Nanobody substitutions at a β-sheet face of histone acetyltransferase HPA2

The nanobody covers a stretch of β-sheet and its adjoining loops on histone acetyltransferase HPA2 from Hyalangium. This surface offers aliphatic and aromatic side chains, with acidic residues along its borders. Structures and outcomes alike are computed, not measured, with each effect inferred from how a structure prediction model rates one interface against another.

Target sequence: MECAVELVDLALTPNNKDYTVLVADRDGTLVGYACFGPTPMTEGTYDLYWIASDPTVRGQGVGASLISGMEADMRRRGARVIRIETSATEAYGPTRGFYASMKYTEEARFRDFYKVGDDLIILAKRL

Starting nanobody: QVQLVESGGGLVQAGGSLRLSCAASGNFSSILLAGWYRQTPGSQRELVATILATNGNFAGNTNYVDSVKGRFTISGDNAKNTVYLQMSSLKPEDTAVYYCNLYVRLKDTGRKQGYWGQGTQVTVSS

In silico complex, binder last:
């Protein structure tokens, strides 16, 4: 319970309404962030665009705190489905494991999307 | 108050390079998170690259949109209150107004707040 998660106010430009930034703060230091927003042309679908944390705090629950905070914000905004795009390769295996632990499941797969042998996986969670 | 000025845009031939700068001034102690966004007329602003400052230093916690990976590099220098976007192997599709967004710690309150620059035009001709 070592970081606070807070929304960054991006409202200073009326044309940038599709991105929300959530930061993880630990003792006055930002240790991670997530960028997400509503999926265009849908009712209640949201994308996590990317998420990152400082490697020195890896395994300390920063990613889970960011995902939980994102989901809370999305629920408050009426979200029904959260989408995450990722790669099927072994390099992304730990990332897929993390999302599975957060109850995201594979919804779709586009074979050879990135290149031969590297599929796009769409993970989803229904709220 | 905090003000951001982007510079380094302009007209460049395809395959060329540009370096964008975002200089911050005002009553803040450090840049915590920085991003570059771009926008073409009639479209919404696209997130291009982000960098997180760890312990006040930009030591390489970066992300990029897939279309610019391997061609663009975001970096920062908190001592100069400046964030950069080095753009290489530019393509006509990179033509846009580029905006920086900086999340800073304000000196007077200690609160964190985000600011946008006014934008700099990049035009890539074939």

Numbering is sequential along each chain, with no antibody scheme applied. At the start, the binder's CDR3 lies over target V8, V23 and L30 and reaches the acids E6 and D25. CDR1 and CDR2 cover target L30, Y33 and W50, while the framework meets the loop around target N16 and Y19. Each mutant is built on and compared with the reference, meaning the best design so far, which is initially the starting nanobody.

Mutant 1. L33R underperforms the reference in silico. In CDR1, the binder's L33 rests against the ring of target Y33, and with arginine there the model finds no reliable pose. A long, charged side chain probably suits this largely nonpolar patch less well than a compact leucine. L33 stays.

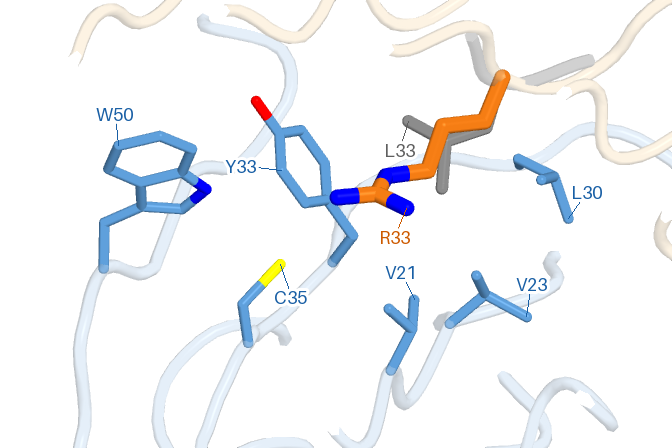
L33R laid onto the earlier design's pose near target L30, Y33 and W50, with the old side chain in gray, the new one in orange and target residues in blue. Only one of the repeated predictions is pictured each time, with dashes for its possible hydrogen bonds; the description keeps to bonds found in a majority of the models.

Mutant 2. N57D+K112R scores about level with the reference. Binder position 57, in CDR2, has no consistent contact with the target as either asparagine or aspartate. In CDR3, arginine keeps the salt bridges that K112 makes to target E6 and D25 and adds some packing against D25. The pair could be individually neutral or could offset each other, and neither is carried forward.

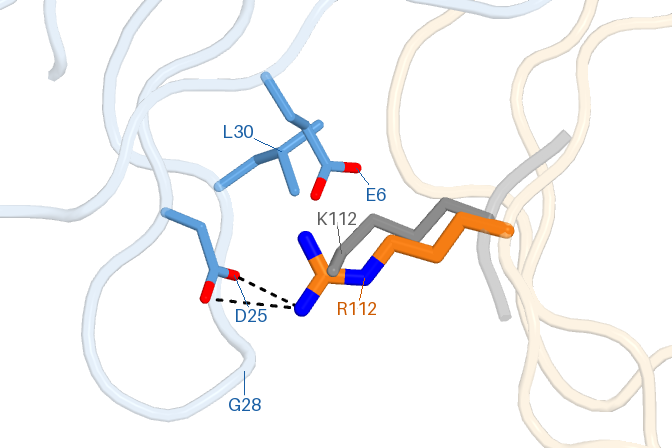
K112R with target E6, D25, G28 and L30.

Mutant 3. N55Y+G114P is predicted to stabilize the complex. In CDR2, the binder's N55 only grazes target T29, whereas tyrosine packs against it. In CDR3, G114 brushes target D9 and L12, whereas proline sits on V8 and should also stiffen the loop. Elsewhere, binder T54 gains a hydrogen bond to the backbone of target L30, binder Q44 shifts its packing from target D18 to N16, and contacts with target C35 and V31 drop away. Either substitution could account for the gain, and both enter the reference.

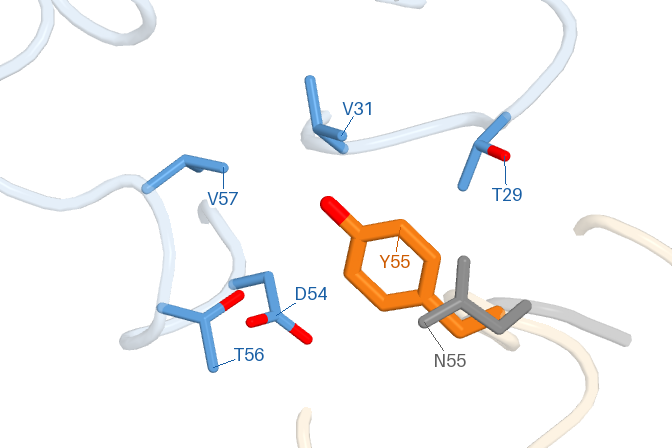
N55Y with target T29, V31 and D54.

Mutant 4. With T54L, predicted affinity decreases. The binder's T54, in CDR2, hydrogen-bonds to the backbone of target L30 and packs against target D54; the leucine mutant has no dependable pose. Leucine lacks a hydroxyl and brings extra nonpolar bulk next to an acid, either of which could explain the loss. T54 is kept.

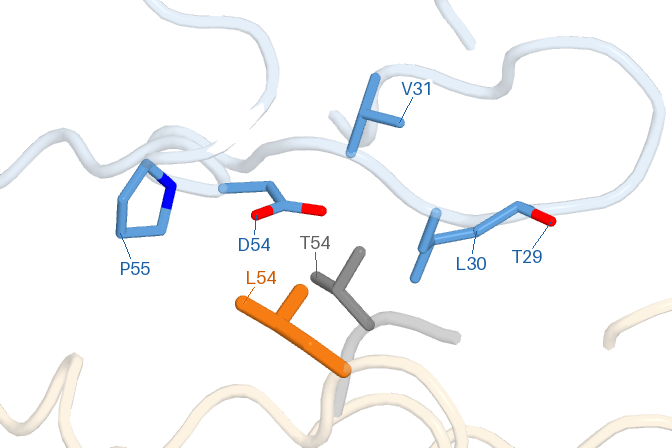
T54L with target L30, V31 and D54.

Mutant 5. Y103T scores far below the reference. The binder's Y103, in CDR3, lays its ring across target V8, V23 and L30 while hydrogen-bonding to E6. With threonine, the model cannot place the nanobody with confidence. Threonine also has a hydroxyl, but it is probably too short to cover the hydrophobic patch or reach the acid. The tyrosine remains.

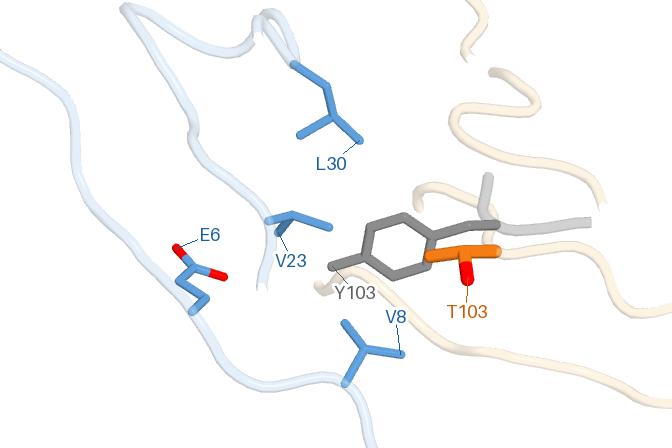
Y103T with target E6, V8, V23 and L30.

Mutant 6. L52K is much less likely to bind, by the model. In CDR2, the binder's L52 packs along the target strand at L30, G32 and Y33, and no convincing pose emerges with lysine. Target G32 has no side chain, so the residue above it lies close to the sheet, where a charge would probably be costly to bury. The reference is unchanged.

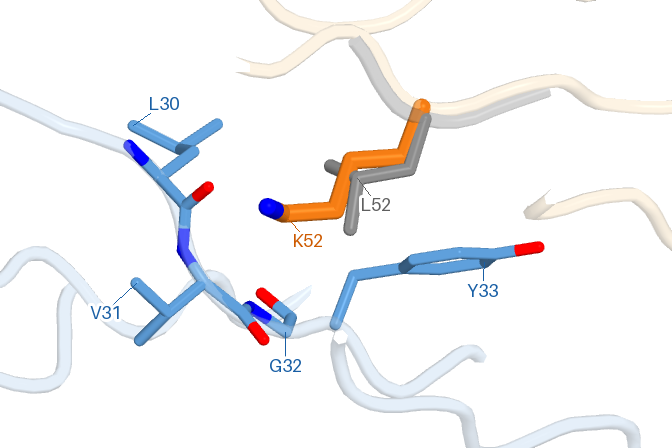
L52K laid onto the earlier design's pose beside target L30, V31, G32 and Y33.

Mutant 7. Y103L underperforms in silico. Leucine keeps the binder's contact with target V8 but gives up the packing on V23 and L30 and the hydrogen bond to E6. Binder K112 picks up packing on target D25, while binder Q44 loses its packing on target N16. The loss is milder than with threonine, which suggests that hydrophobic bulk does part of the tyrosine's job. Y103 stays in place.

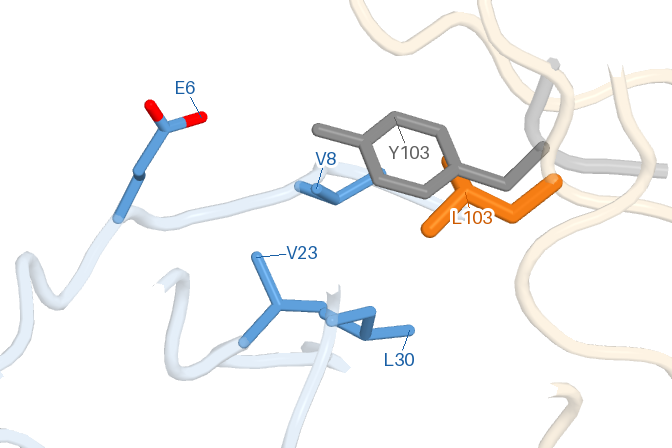
Y103L with target E6, V8, V23 and L30.

Mutant 8. K112T is predicted to destabilize the complex severely. The binder's K112 forms salt bridges to target E6 and D25 and leans on L30, and the threonine mutant yields no trustworthy pose. Since arginine is tolerated here in mutant 2, the likely requirement is a positive charge on a chain long enough to reach the acids. Threonine is not adopted.

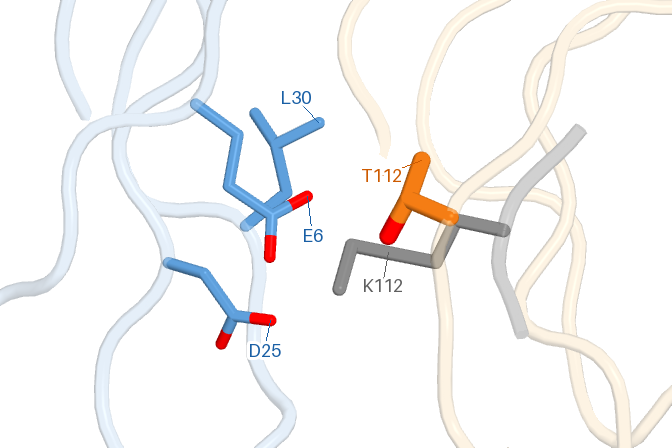
K112T with target E6, D25 and L30.

Mutant 9. T50I outperforms the reference in silico. The binder's T50, in CDR2, packs against target Y33 and W50 and hydrogen-bonds to Y33. Isoleucine gives up that bond but still packs on both rings. Nearby, binder L52 regains contact with target V31, and binder N61 forms a backbone hydrogen bond with target Y33. Isoleucine retains threonine's β-branched shape with more nonpolar surface, which appears to be worth more against these aromatics than the hydroxyl. I50 joins the reference.

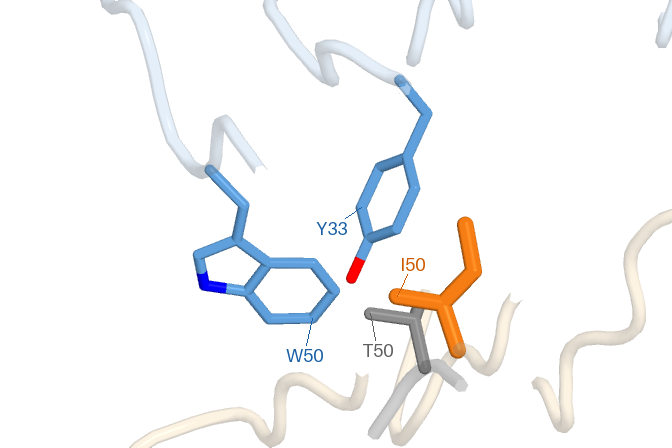
T50I with target Y33 and W50.

Mutant 10. Y55N leaves predicted affinity essentially unchanged. Restoring the binder's original asparagine reduces the packing on target T29 to a glancing touch, at no evident cost. This hints that G114P supplied the gain in mutant 3, although the background now also includes I50. The reference keeps Y55.

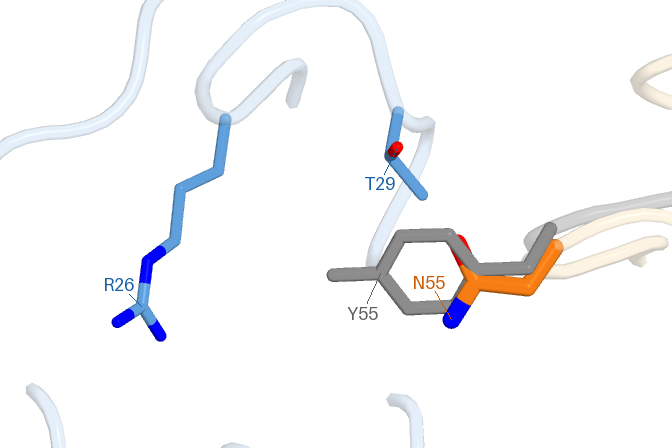
Y55N with target R26 and T29.

Mutant 11. Predicted affinity increases with R105N+P114A. Both positions lie in the binder's CDR3. R105 hydrogen-bonds to the backbone of target G28, whereas asparagine makes no lasting contact. P114 packs on target V8, whereas alanine only skims V8, D9 and L12. In the framework, binder L47 gains a backbone hydrogen bond with target Y19. The substituted residues touch the target less, so their contacts do not explain the improvement; the nanobody may simply seat differently. Neither substitution can be credited alone, and both are carried forward.

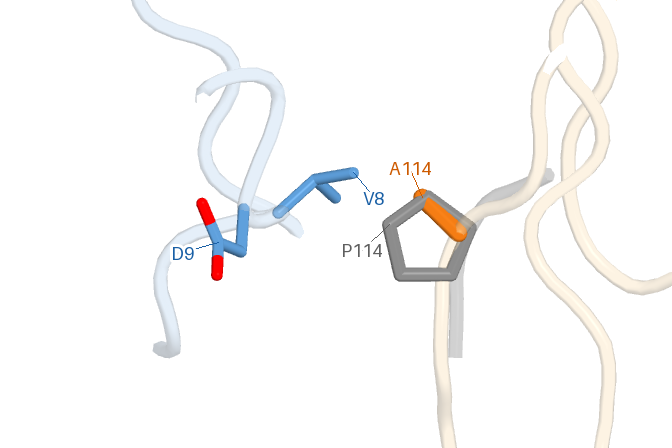
P114A with target V8 and D9.

Mutant 12. L52F scores below the reference. Phenylalanine keeps the leucine's contacts along target L30 to Y33 and extends to target A52 and S53. Binder V65 and Y103 also gain packing, on target W50 and V23 respectively. However, hydrogen bonds are lost between binder N61 and target Y33, and between binder Q44 and the backbone of target N16. The larger ring may shift the nanobody enough to trade these bonds for less useful packing. L52 is retained.

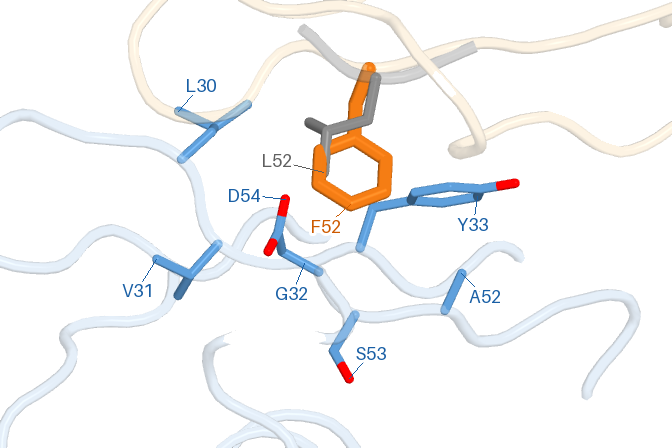
L52F with target L30, V31, G32, Y33, A52 and S53.

Mutant 13. Y55L is less likely to bind, by the model. Leucine packs on target T29 as the binder's tyrosine does, and binder T54 gains a hydrogen bond to target D54, so the contacts do not account for the drop. With tyrosine and asparagine both tolerated, this position may prefer a side chain that carries a polar group. Y55 stays.

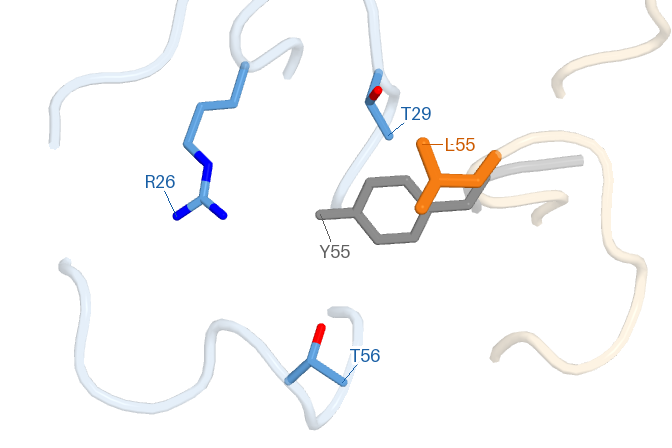
Y55L with target R26, T29 and T56.

Mutant 14. Y103P underperforms by a wide margin in silico. In the current reference, the binder's Y103 hydrogen-bonds to target E6 and packs on V8 and L30; with proline, no pose is well supported. Proline has neither the reach nor the hydroxyl, and it may also distort the backbone at the base of CDR3. It is not taken up.

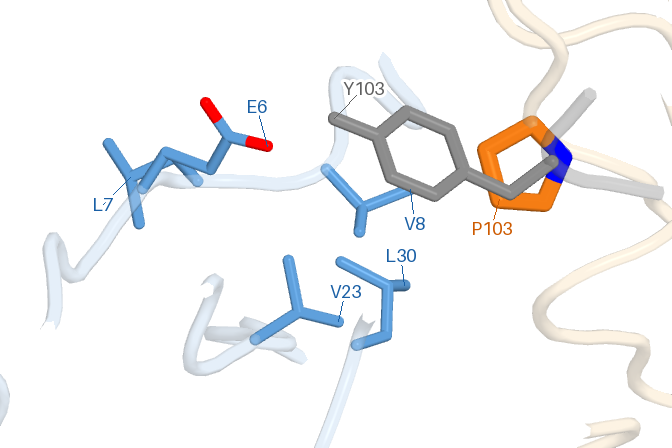
Y103P laid onto the earlier design's pose near target E6, V8, V23 and L30.

Mutant 15. With Y103R, predicted affinity decreases sharply. Arginine could in principle pair with target E6, yet the model settles on no clear pose. A flexible, charged chain is probably a poor replacement for the ring that covers target V8 and L30, even with an acid nearby. The reference keeps its tyrosine.

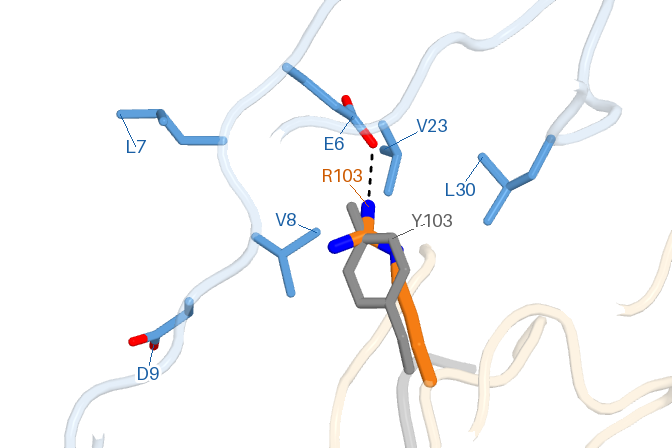
Y103R with target E6, V8, V23 and L30.

Mutant 16. Y55R+Y103I scores far below the reference. Binder R55 exchanges packing on target T29 for a salt bridge to target D54. Binder I103 still touches target V8, but meets L10 and V21 in place of E6 and L30. The wider interface shifts too: binder L33 reaches target V21, binder R45 engages target L12 and Y19, and binder Q44 loses its hold on target N15 and N16. Given the other results at position 103, losing that tyrosine is the likelier cause, though the effects are not separated. Both substitutions are dropped.

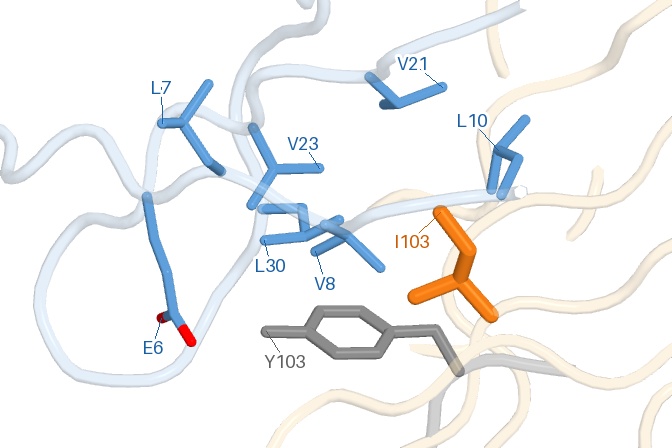
Y103I with target E6, V8, L10, V21 and L30.

Mutant 17. K112R is predicted to stabilize the complex. Arginine preserves the binder's salt bridges to target E6 and D25 and its packing on L30, and adds a hydrogen bond to the backbone of target G28. Its broad guanidinium group can serve several acceptors at once. Target G28 was the partner of binder R105 until mutant 11, so that vacancy may explain why the substitution helps here but brings no net gain in mutant 2. The N57D in that earlier pair leaves this uncertain. R112 enters the reference.

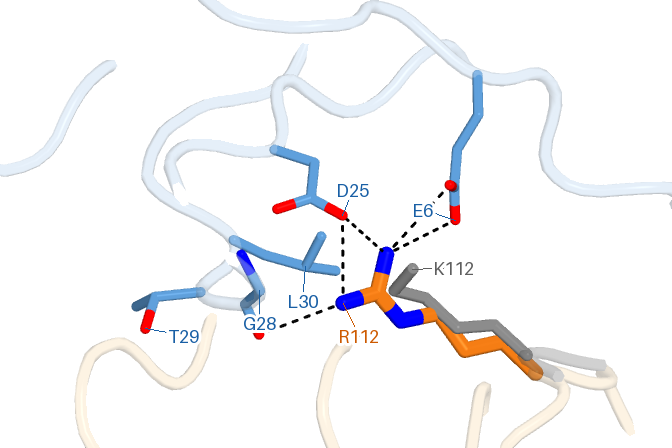
K112R with target E6, D25, G28 and L30.

The best design overall is mutant 17, which differs from the start by T50I+N55Y+R105N+K112R+G114A. It scores far above the starting nanobody, and its interface is predicted with confidence.

Final nanobody: QVQLVESGGGLVQAGGSLRLSCAASGNFSSILLAGWYRQTPGSQRELVAIILATYGNFAGNTNYVDSVKGRFTISGDNAKNTVYLQMSSLKPEDTAVYYCNLYVNLKDTGRRQAYWGQGTQVTVSS

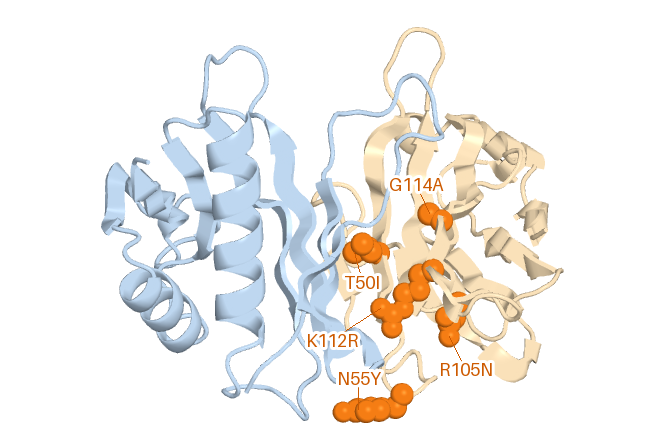
The whole final complex, with the target in pale blue, the binder in pale orange and the side chains that differ from the start as orange spheres.

On this target, the predictions favor CDR3 anchors that combine packing with polar contacts. Binder position 103 wants tyrosine, covering target V8 and L30 while bonding to E6, although no other aromatic is tested. Position 112 wants a long, positive side chain for target E6 and D25, with arginine preferred in the final background.

Across the sheet, the model favors medium-sized aliphatic residues: binder L33 on target Y33, binder I50 on target Y33 and W50, and binder L52 along target L30 to Y33. At the margin, binder position 54 prefers threonine to leucine, and position 55 accepts tyrosine or asparagine. N105 and A114 are supported only as a pair. The binder's framework residues Y37, Q44 to L47, N61 and N63 contact target N15 to K17, Y19, Y33 and W50, but are not varied.

The predictions argue against a positive charge at binder positions 33, 52 or 103, a small or aliphatic residue at 103, a short neutral one at 112, phenylalanine at 52, and leucine at 54 or 55. Extra contacts alone are a poor guide here, since L52F adds packing and scores lower, while R105N+P114A gives up direct contacts and scores higher.